Side-chain changes in a minibinder against a FeoA-like protein

The binder covered a surface of strands, flanking helices and connecting loops, where nonpolar side chains lay among charged ones. This surface belonged to the ferrous iron transporter FeoA-like domain-containing protein from Acidithiobacillus.

Target sequence: MTQVLSPHRLSSARAGEQVEICAIQTSAQERRRLLGLGLRPGCLAQICQGPNAQGAVLQIGSVRIALGRPWLESIAVRRFGGPTLKAGNRQDD

Starting 90-residue minibinder: SNLKKKIVEYHLFEPKKKVNLTPKVISDIKKLLKGEGPSSKLLKKDLIKSFEIIKDGDEIHILIRVEESKENEKRVWNLFQEIKKILKKQ

Predicted starting complex, target first:
């Protein structure tokens, strides 16, 4: 059983899933804006809308971030729920 | 319970490329968010509890606050599409 999930584009994530942000491959100015809202590598994001041709909405903590589609191609994520570190009790809340 | 509905803060990011943020474009977005003008007819009145528009050079940061509900998620999504149209038309 393979438990390691390779990063992929946010544009390829599934609706309704939770993802871990892996990288923000944008301009430095754009990255700083997203980091200021808590969208940073290592954070967990819930997908609330999309992803689709019109973009996506992510929830990170208490805020929601609506991103047009070009942003989705610049953000690498991985599906959350694949870690197999045997701790077995990952609980976010 | 003393909690009824919580307010959710949306930060709207579009477009990534440089845009012409003229006073007219900013005014059109403000009218939409206030529920005024022709484009506002596409949105439910009173959807937006408060909003801020922050211009950072050629970039715009739009923050809105909305009551949390599944219906309002869809309405905010539609609002986001309308804002994108305004930004693309000049």
């Amino acid at each position: 059983m393979t438990q390691v999930l390779s990063p992929h584009r946010l544009s390829s994530a599934r609706a309704g899933e939770q993802v871990e942000i892996c990288a923000i491959q944008t301009s430095a100015q754009e990255r700083r804006r997203l980091l200021g809202l808590g969208l940073r590598p290592g954070c967990l994001a819930q997908i609330c809308q999309g992803p689709n041709a019109q973009g996506a909405v992510l929830q990170i903590g208490s805020v929601r971030i609506a991103l047009g589609r070009p942003w989705l191609e610049s953000i690498a994520v991985r599906r959350f729920g694949g870690p197999t570190l045997k701790a077995g009790n990952r609980q976010d809340d | 319970s003393n909690l009824k509905k919580k307010i959710v803060e949306y930060h709207l990011f579009e477009p990534k490329k440089k845009v012409n943020l003229t006073p007219k474009v900013i005014s059109d977005i403000k009218k939409l968010l206030k529920g005024e003008g022709p484009s506002s007819k596409l949105l439910k009145k009173d959807l937006i509890k408060s909003f801020e528009i922050i211009k950072d050079g050629d970039e715009i940061h739009i923050l809105i606050r909305v009551e949390e509900s599944k219906e309002n998620e869809k309405r905010v999504w539609n609002l986001f599409q309308e804002i994108k149209k305004i930004l693309k038309k000049q």

All structures and binding effects were computed, and would need confirming by experiment. Each trial mutated the parent, meaning the best design so far. Residues belong to the binder unless marked as the target's.

1. F13Y and F80V altered two aromatic residues. In strand 1, F13 lay against target R33, L34, L37, I65, L67 and W71; in helix 2, F80 covered target A66, L67 and G68. The predicted outcome for engagement was a large loss. No reliable pose emerged, so neither mutation could be singled out.

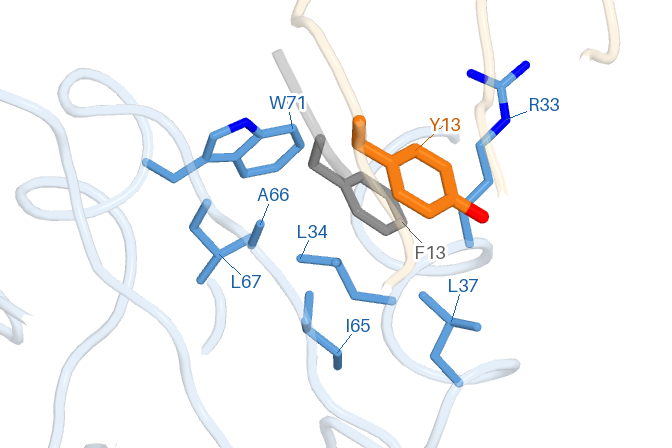
F13Y near target L34, L37, I65 and W71, with the old side chain gray, the new one orange and target residues blue. Dashes in these pictures mark polar contacts in a single prediction; some don't hold up in repeat predictions, and the text doesn't count them.

2. L12V shortened a strand residue that grazed target A66, and F80G removed the ring covering target A66 to G68. As a result, much predicted affinity was lost. The binder's placement became uncertain; glycine may have left a cavity and destabilized the helix.

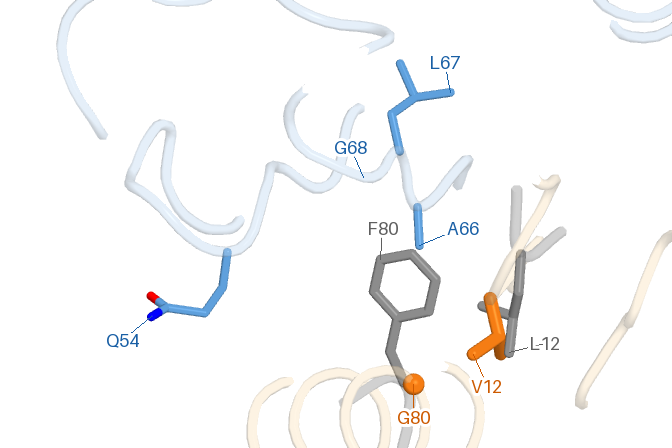
F80G and L12V, laid onto the parent's pose, near target Q54, A66, L67 and G68.

3. V8W enlarged a strand residue touching target R64, while K16F replaced a loop lysine that paired with target E30 and touched target P70 and W71. Modelled binding went down versus the parent. W8 reached target Q59, S62 and R64, but F16 found no stable partner, and the salt bridge from E68 to target R64 also disappeared. Lost charge pairs probably outweighed the added packing.

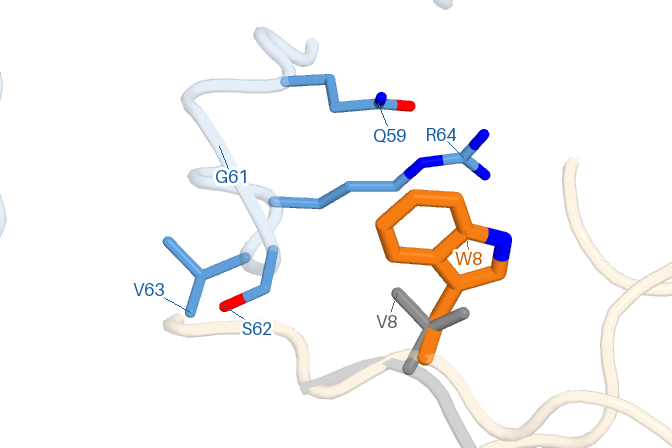
V8W beside target Q59, S62 and R64.

4. Y10E replaced a strand tyrosine that rested on target V57 and hydrogen-bonded to target R64, while F13Y altered the ring among the target's leucines. Versus the parent, this variant was predicted to be much the weaker binder. No dependable structure resulted, but glutamate plausibly could not replace aromatic packing.

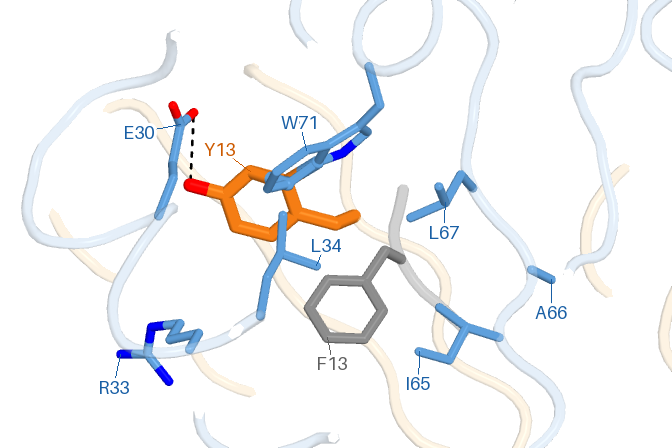
F13Y near target L34, I65, L67 and W71.

5. Y10I removed the ring against target V57 and R64, and E73R reversed a helix 2 charge paired with that arginine. The computed outcome was a large loss of engagement. The pose was unresolved, though repulsion between arginines may have contributed.

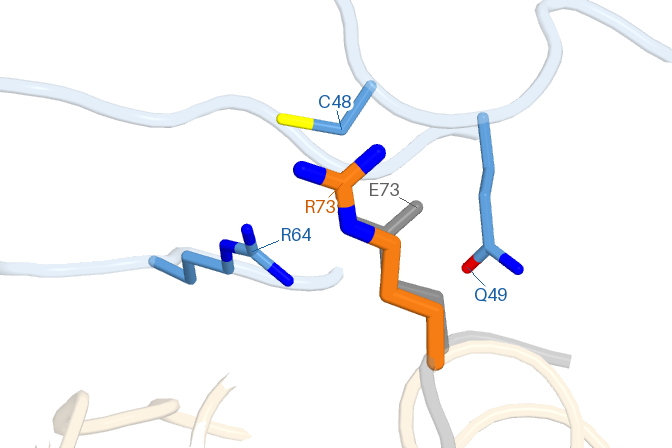
E73R near target C48, Q49 and R64.

6. L12D placed a charge where leucine brushed target A66, and Q81N shortened a helix residue resting on target Q54. Predicted affinity fell sharply as a result. No convincing complex formed, perhaps partly because aspartate suits strands poorly.

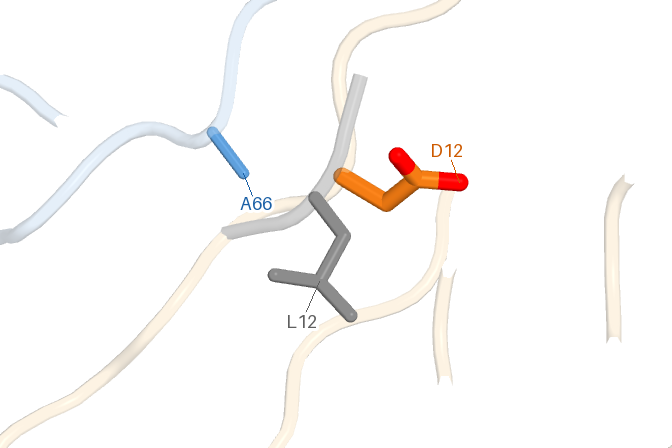
L12D beside target A66.

7. Y10R replaced the tyrosine on target V57 and R64, and F13Y again added a hydroxyl among the target's leucines. Computed binding was far down against the parent. Without a trustworthy pose, charge repulsion and a buried hydroxyl remained only possible explanations.

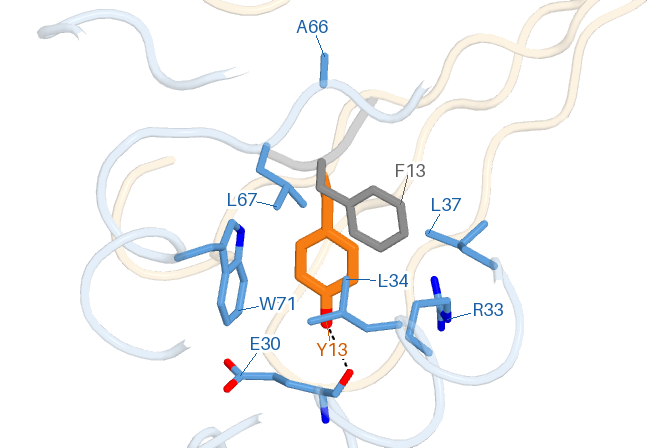
F13Y near target R33, L34, L37 and W71.

8. K17G removed a loop side chain with no lasting target contact. E59T replaced a loop glutamate that touched target R33 but sat near the like charge of target E30. This variant was predicted to be much the stronger binder and became the parent. The G17 backbone hydrogen-bonded to target E30, T59 skimmed target Q29 and E30, and K16 reached target T26. Charge relief, glycine's backbone freedom or both probably helped.

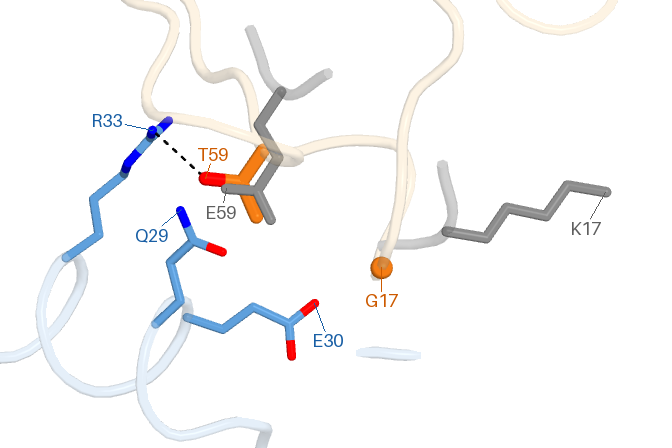
E59T and K17G near target Q29, E30 and R33.

9. H11Y enlarged a strand residue against target L37, and T59E restored glutamate where threonine skimmed target Q29 and E30. The modelled outcome for engagement was a loss. Y11 added contact with target V63, and E59 formed a salt bridge to target R33 while D56 lost its own. The new bridge may therefore have merely displaced another.

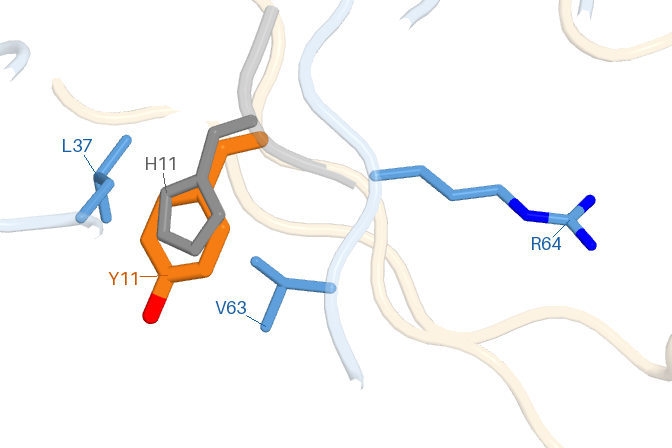
H11Y beside target L37, V63 and R64.

10. V8E and E9Y changed strand neighbors: V8 touched target R64, while E9 touched target V63 and bonded to the backbone of target R64. As a result, expected affinity was greatly reduced. The binder could not be placed reliably, leaving the cause unclear.

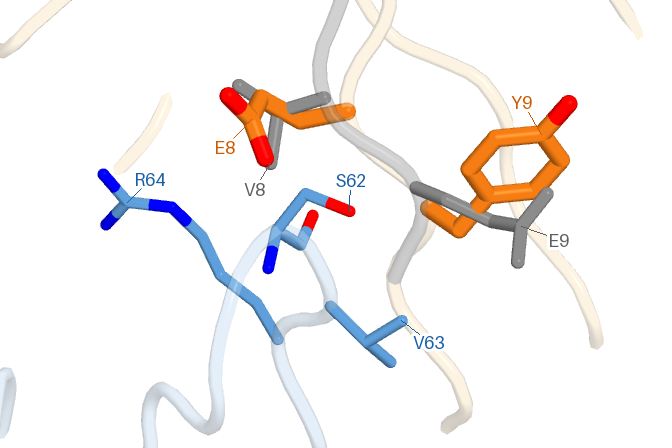
V8E and E9Y near target S62, V63 and R64.

11. E14P and P15K moved a loop proline one position earlier. E14 had lightly touched target G68, P70 and W71, and P15 only the last. Predicted binding went up, and this variant became the parent. The K15 backbone hydrogen-bonded to target W71 and H61 gained packing with target L37, although L12 lost its packing with target A66. Lysine has the backbone NH that proline lacks, and P14 may have stiffened the loop favorably.

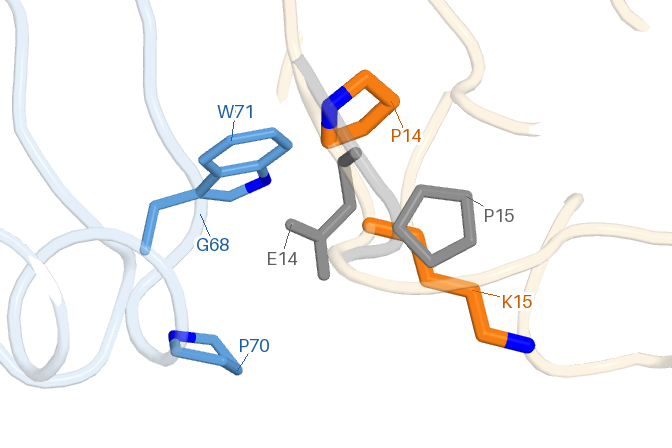
E14P and P15K near target G68, P70 and W71.

12. E9R reversed the charge of a residue backbone-bonded to target R64, and K16V shortened the lysine spanning target T26, E30, P70 and W71. Versus the parent, the variant was modelled as the weaker binder. R9 kept the backbone bond and touched target V63, while V16 retained only target P70 and W71. As in trial 3, losing the salt bridge to target E30 probably mattered.

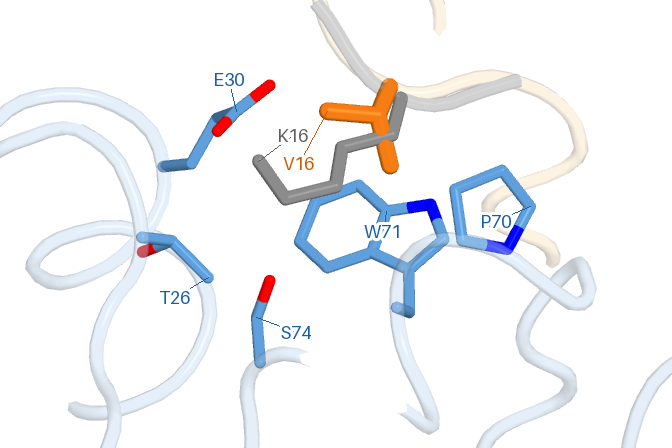
K16V near target T26, E30, P70 and W71.

13. Y10E removed the ring on target V57 and R64, and K84S shortened a helix lysine hydrogen-bonded to target Q54. The predicted outcome was a large loss of engagement. The binder shifted, leaving E10 loosely near target A66 to G68 and W71, and S84 without a steady partner. K16 and G17 lost their bonds to target E30, suggesting that the replaced residues, singly or together, had helped position the binder.

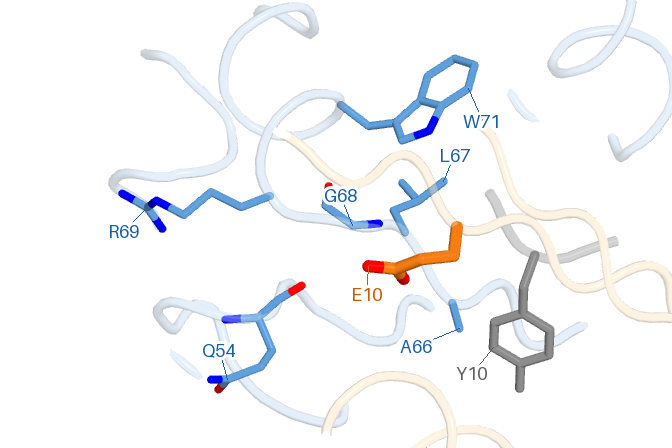
Y10E, with the parent laid onto the new pose, near target A66, L67, G68 and W71.

14. G57M added a side chain to a loop grazing target Q29, and Q81T shortened the residue on target Q54. Computed affinity was neither clearly gained nor lost, so the parent stayed. M57 lay against target Q29, E30 and R33, but T81 scarcely reached target Q54 and H61 left target L37. These changes may have cancelled.

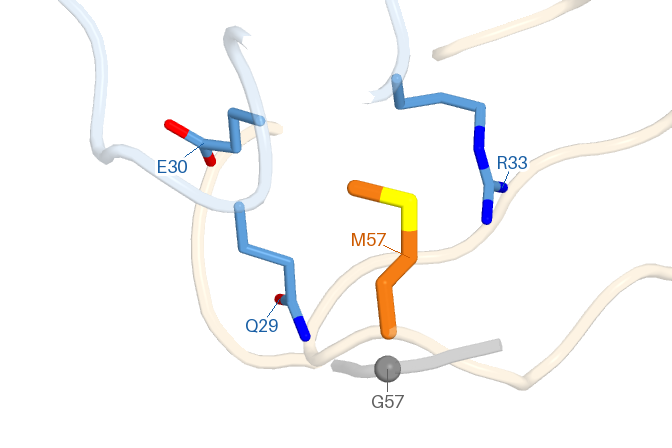
G57M beside target Q29, E30 and R33.

15. Y10N replaced the ring on target V57 and R64 with a small amide, and G57I added bulk near target Q29. Modelled binding dropped far below the parent's. No credible pose remained; lost aromatic packing would fit this and the earlier Y10 replacements.

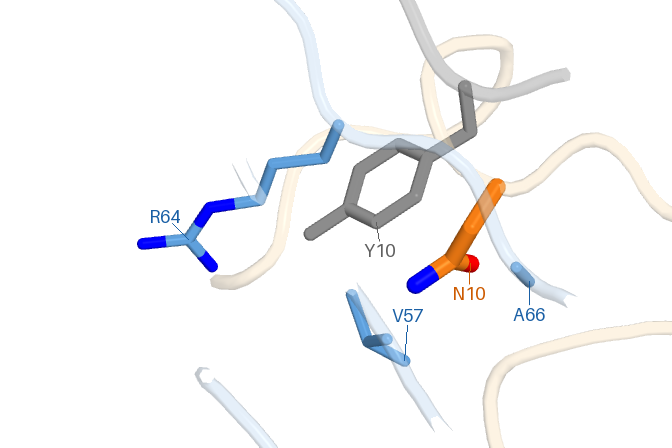
Y10N near target V57, R64 and A66.

16. H11E put an acid at the position touching target L37 and V63. W77H shrank a helix 2 ring spanning target Q49 and Q54 to V57. The variant was expected to be a far weaker binder than the parent. E11 kept its backbone bonds and touched target L37 and I65, but H77 reached only target Q54. Reduced coverage and charge beside nonpolar residues were both plausible costs.

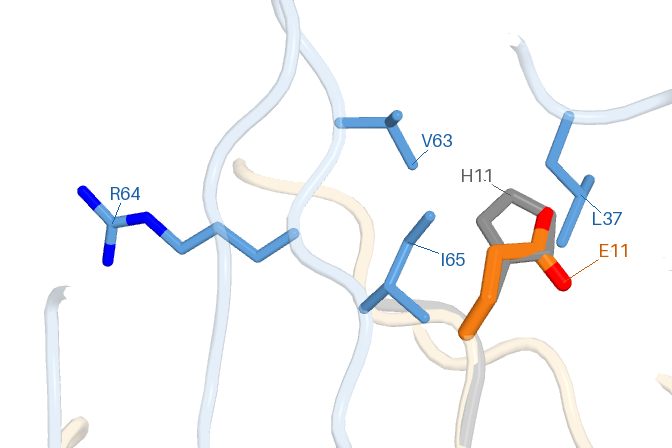
H11E near target L37, V63, R64 and I65.

17. H11M replaced the histidine on target L37 and V63, and H61Y replaced one in strand 3 that hydrogen-bonded to target R33 and touched target L37. The predicted outcome was essentially no change, and the parent was kept. M11 preserved the backbone pairing and contact with target L37, while Y61 met target R33 and W71, apparently providing comparable packing.

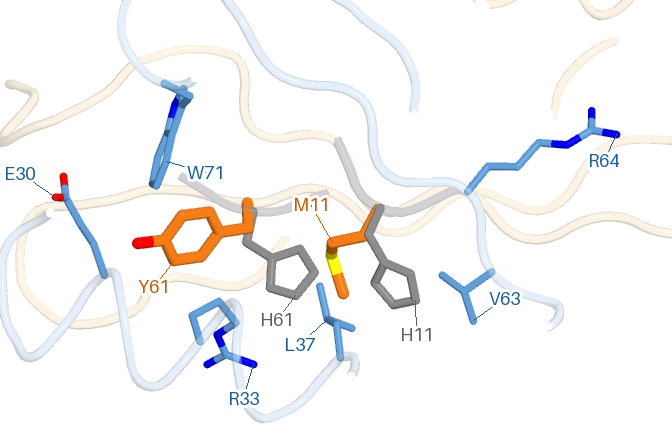
H11M and H61Y near target R33, L37, V63 and W71.

18. F80L and Q81N shrank helix residues resting on target A66 to G68 and target Q54, respectively. As a result, predicted affinity fell. Both new side chains made only glancing contact, suggesting that they were too short to fill the interface.

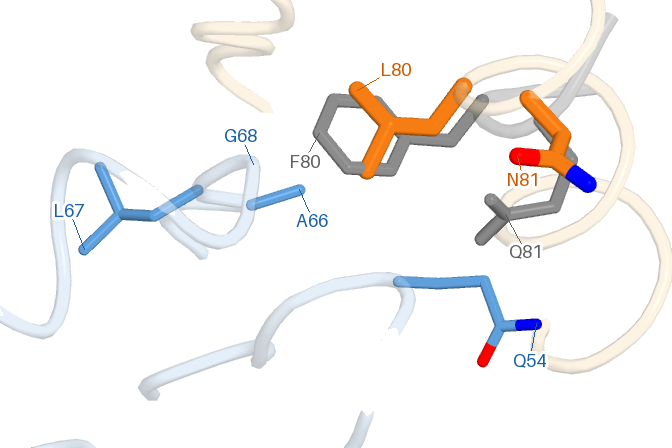
F80L and Q81N near target Q54, A66, L67 and G68.

The best design came from trial 11 and carried E14P, P15K, K17G and E59T. It was predicted to bind far better than the start, with a confidently modelled interface.

Final sequence: SNLKKKIVEYHLFPKKGKVNLTPKVISDIKKLLKGEGPSSKLLKKDLIKSFEIIKDGDTIHILIRVEESKENEKRVWNLFQEIKKILKKQ

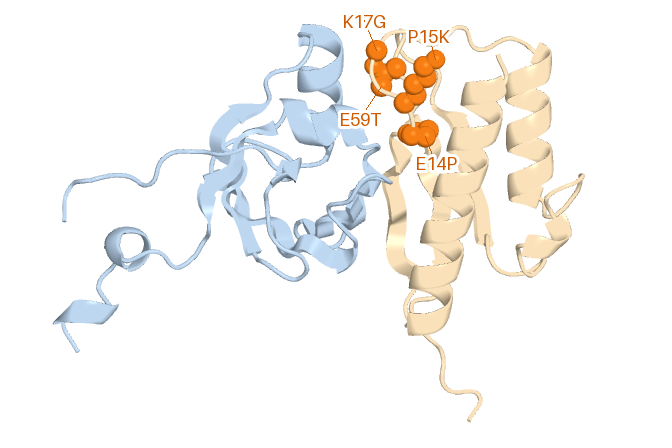
The final complex, with the target pale blue, the binder pale orange and side chains differing from the start as orange spheres.

The predictions favored a binder strand whose backbone paired with target R64, A66 and G68, with tyrosine at 10 over target V57 and R64 and phenylalanine at 13 among the target's leucines. Position 11 appeared to accept histidine or methionine. On helix 2, they favored large aromatics at 77 and 80, an acid at 73 facing target R64, and long polar side chains near target Q54. In the loops, they favored P14 and K15 near target W71, and K16, G17 and a neutral residue at 59 around target E30.

Because mutations came in pairs, these individual preferences remained inferences. The predictions disfavored shrinking the aromatic contacts, adding a hydroxyl at 13, removing the charge at 16, and introducing new acids into strand 1.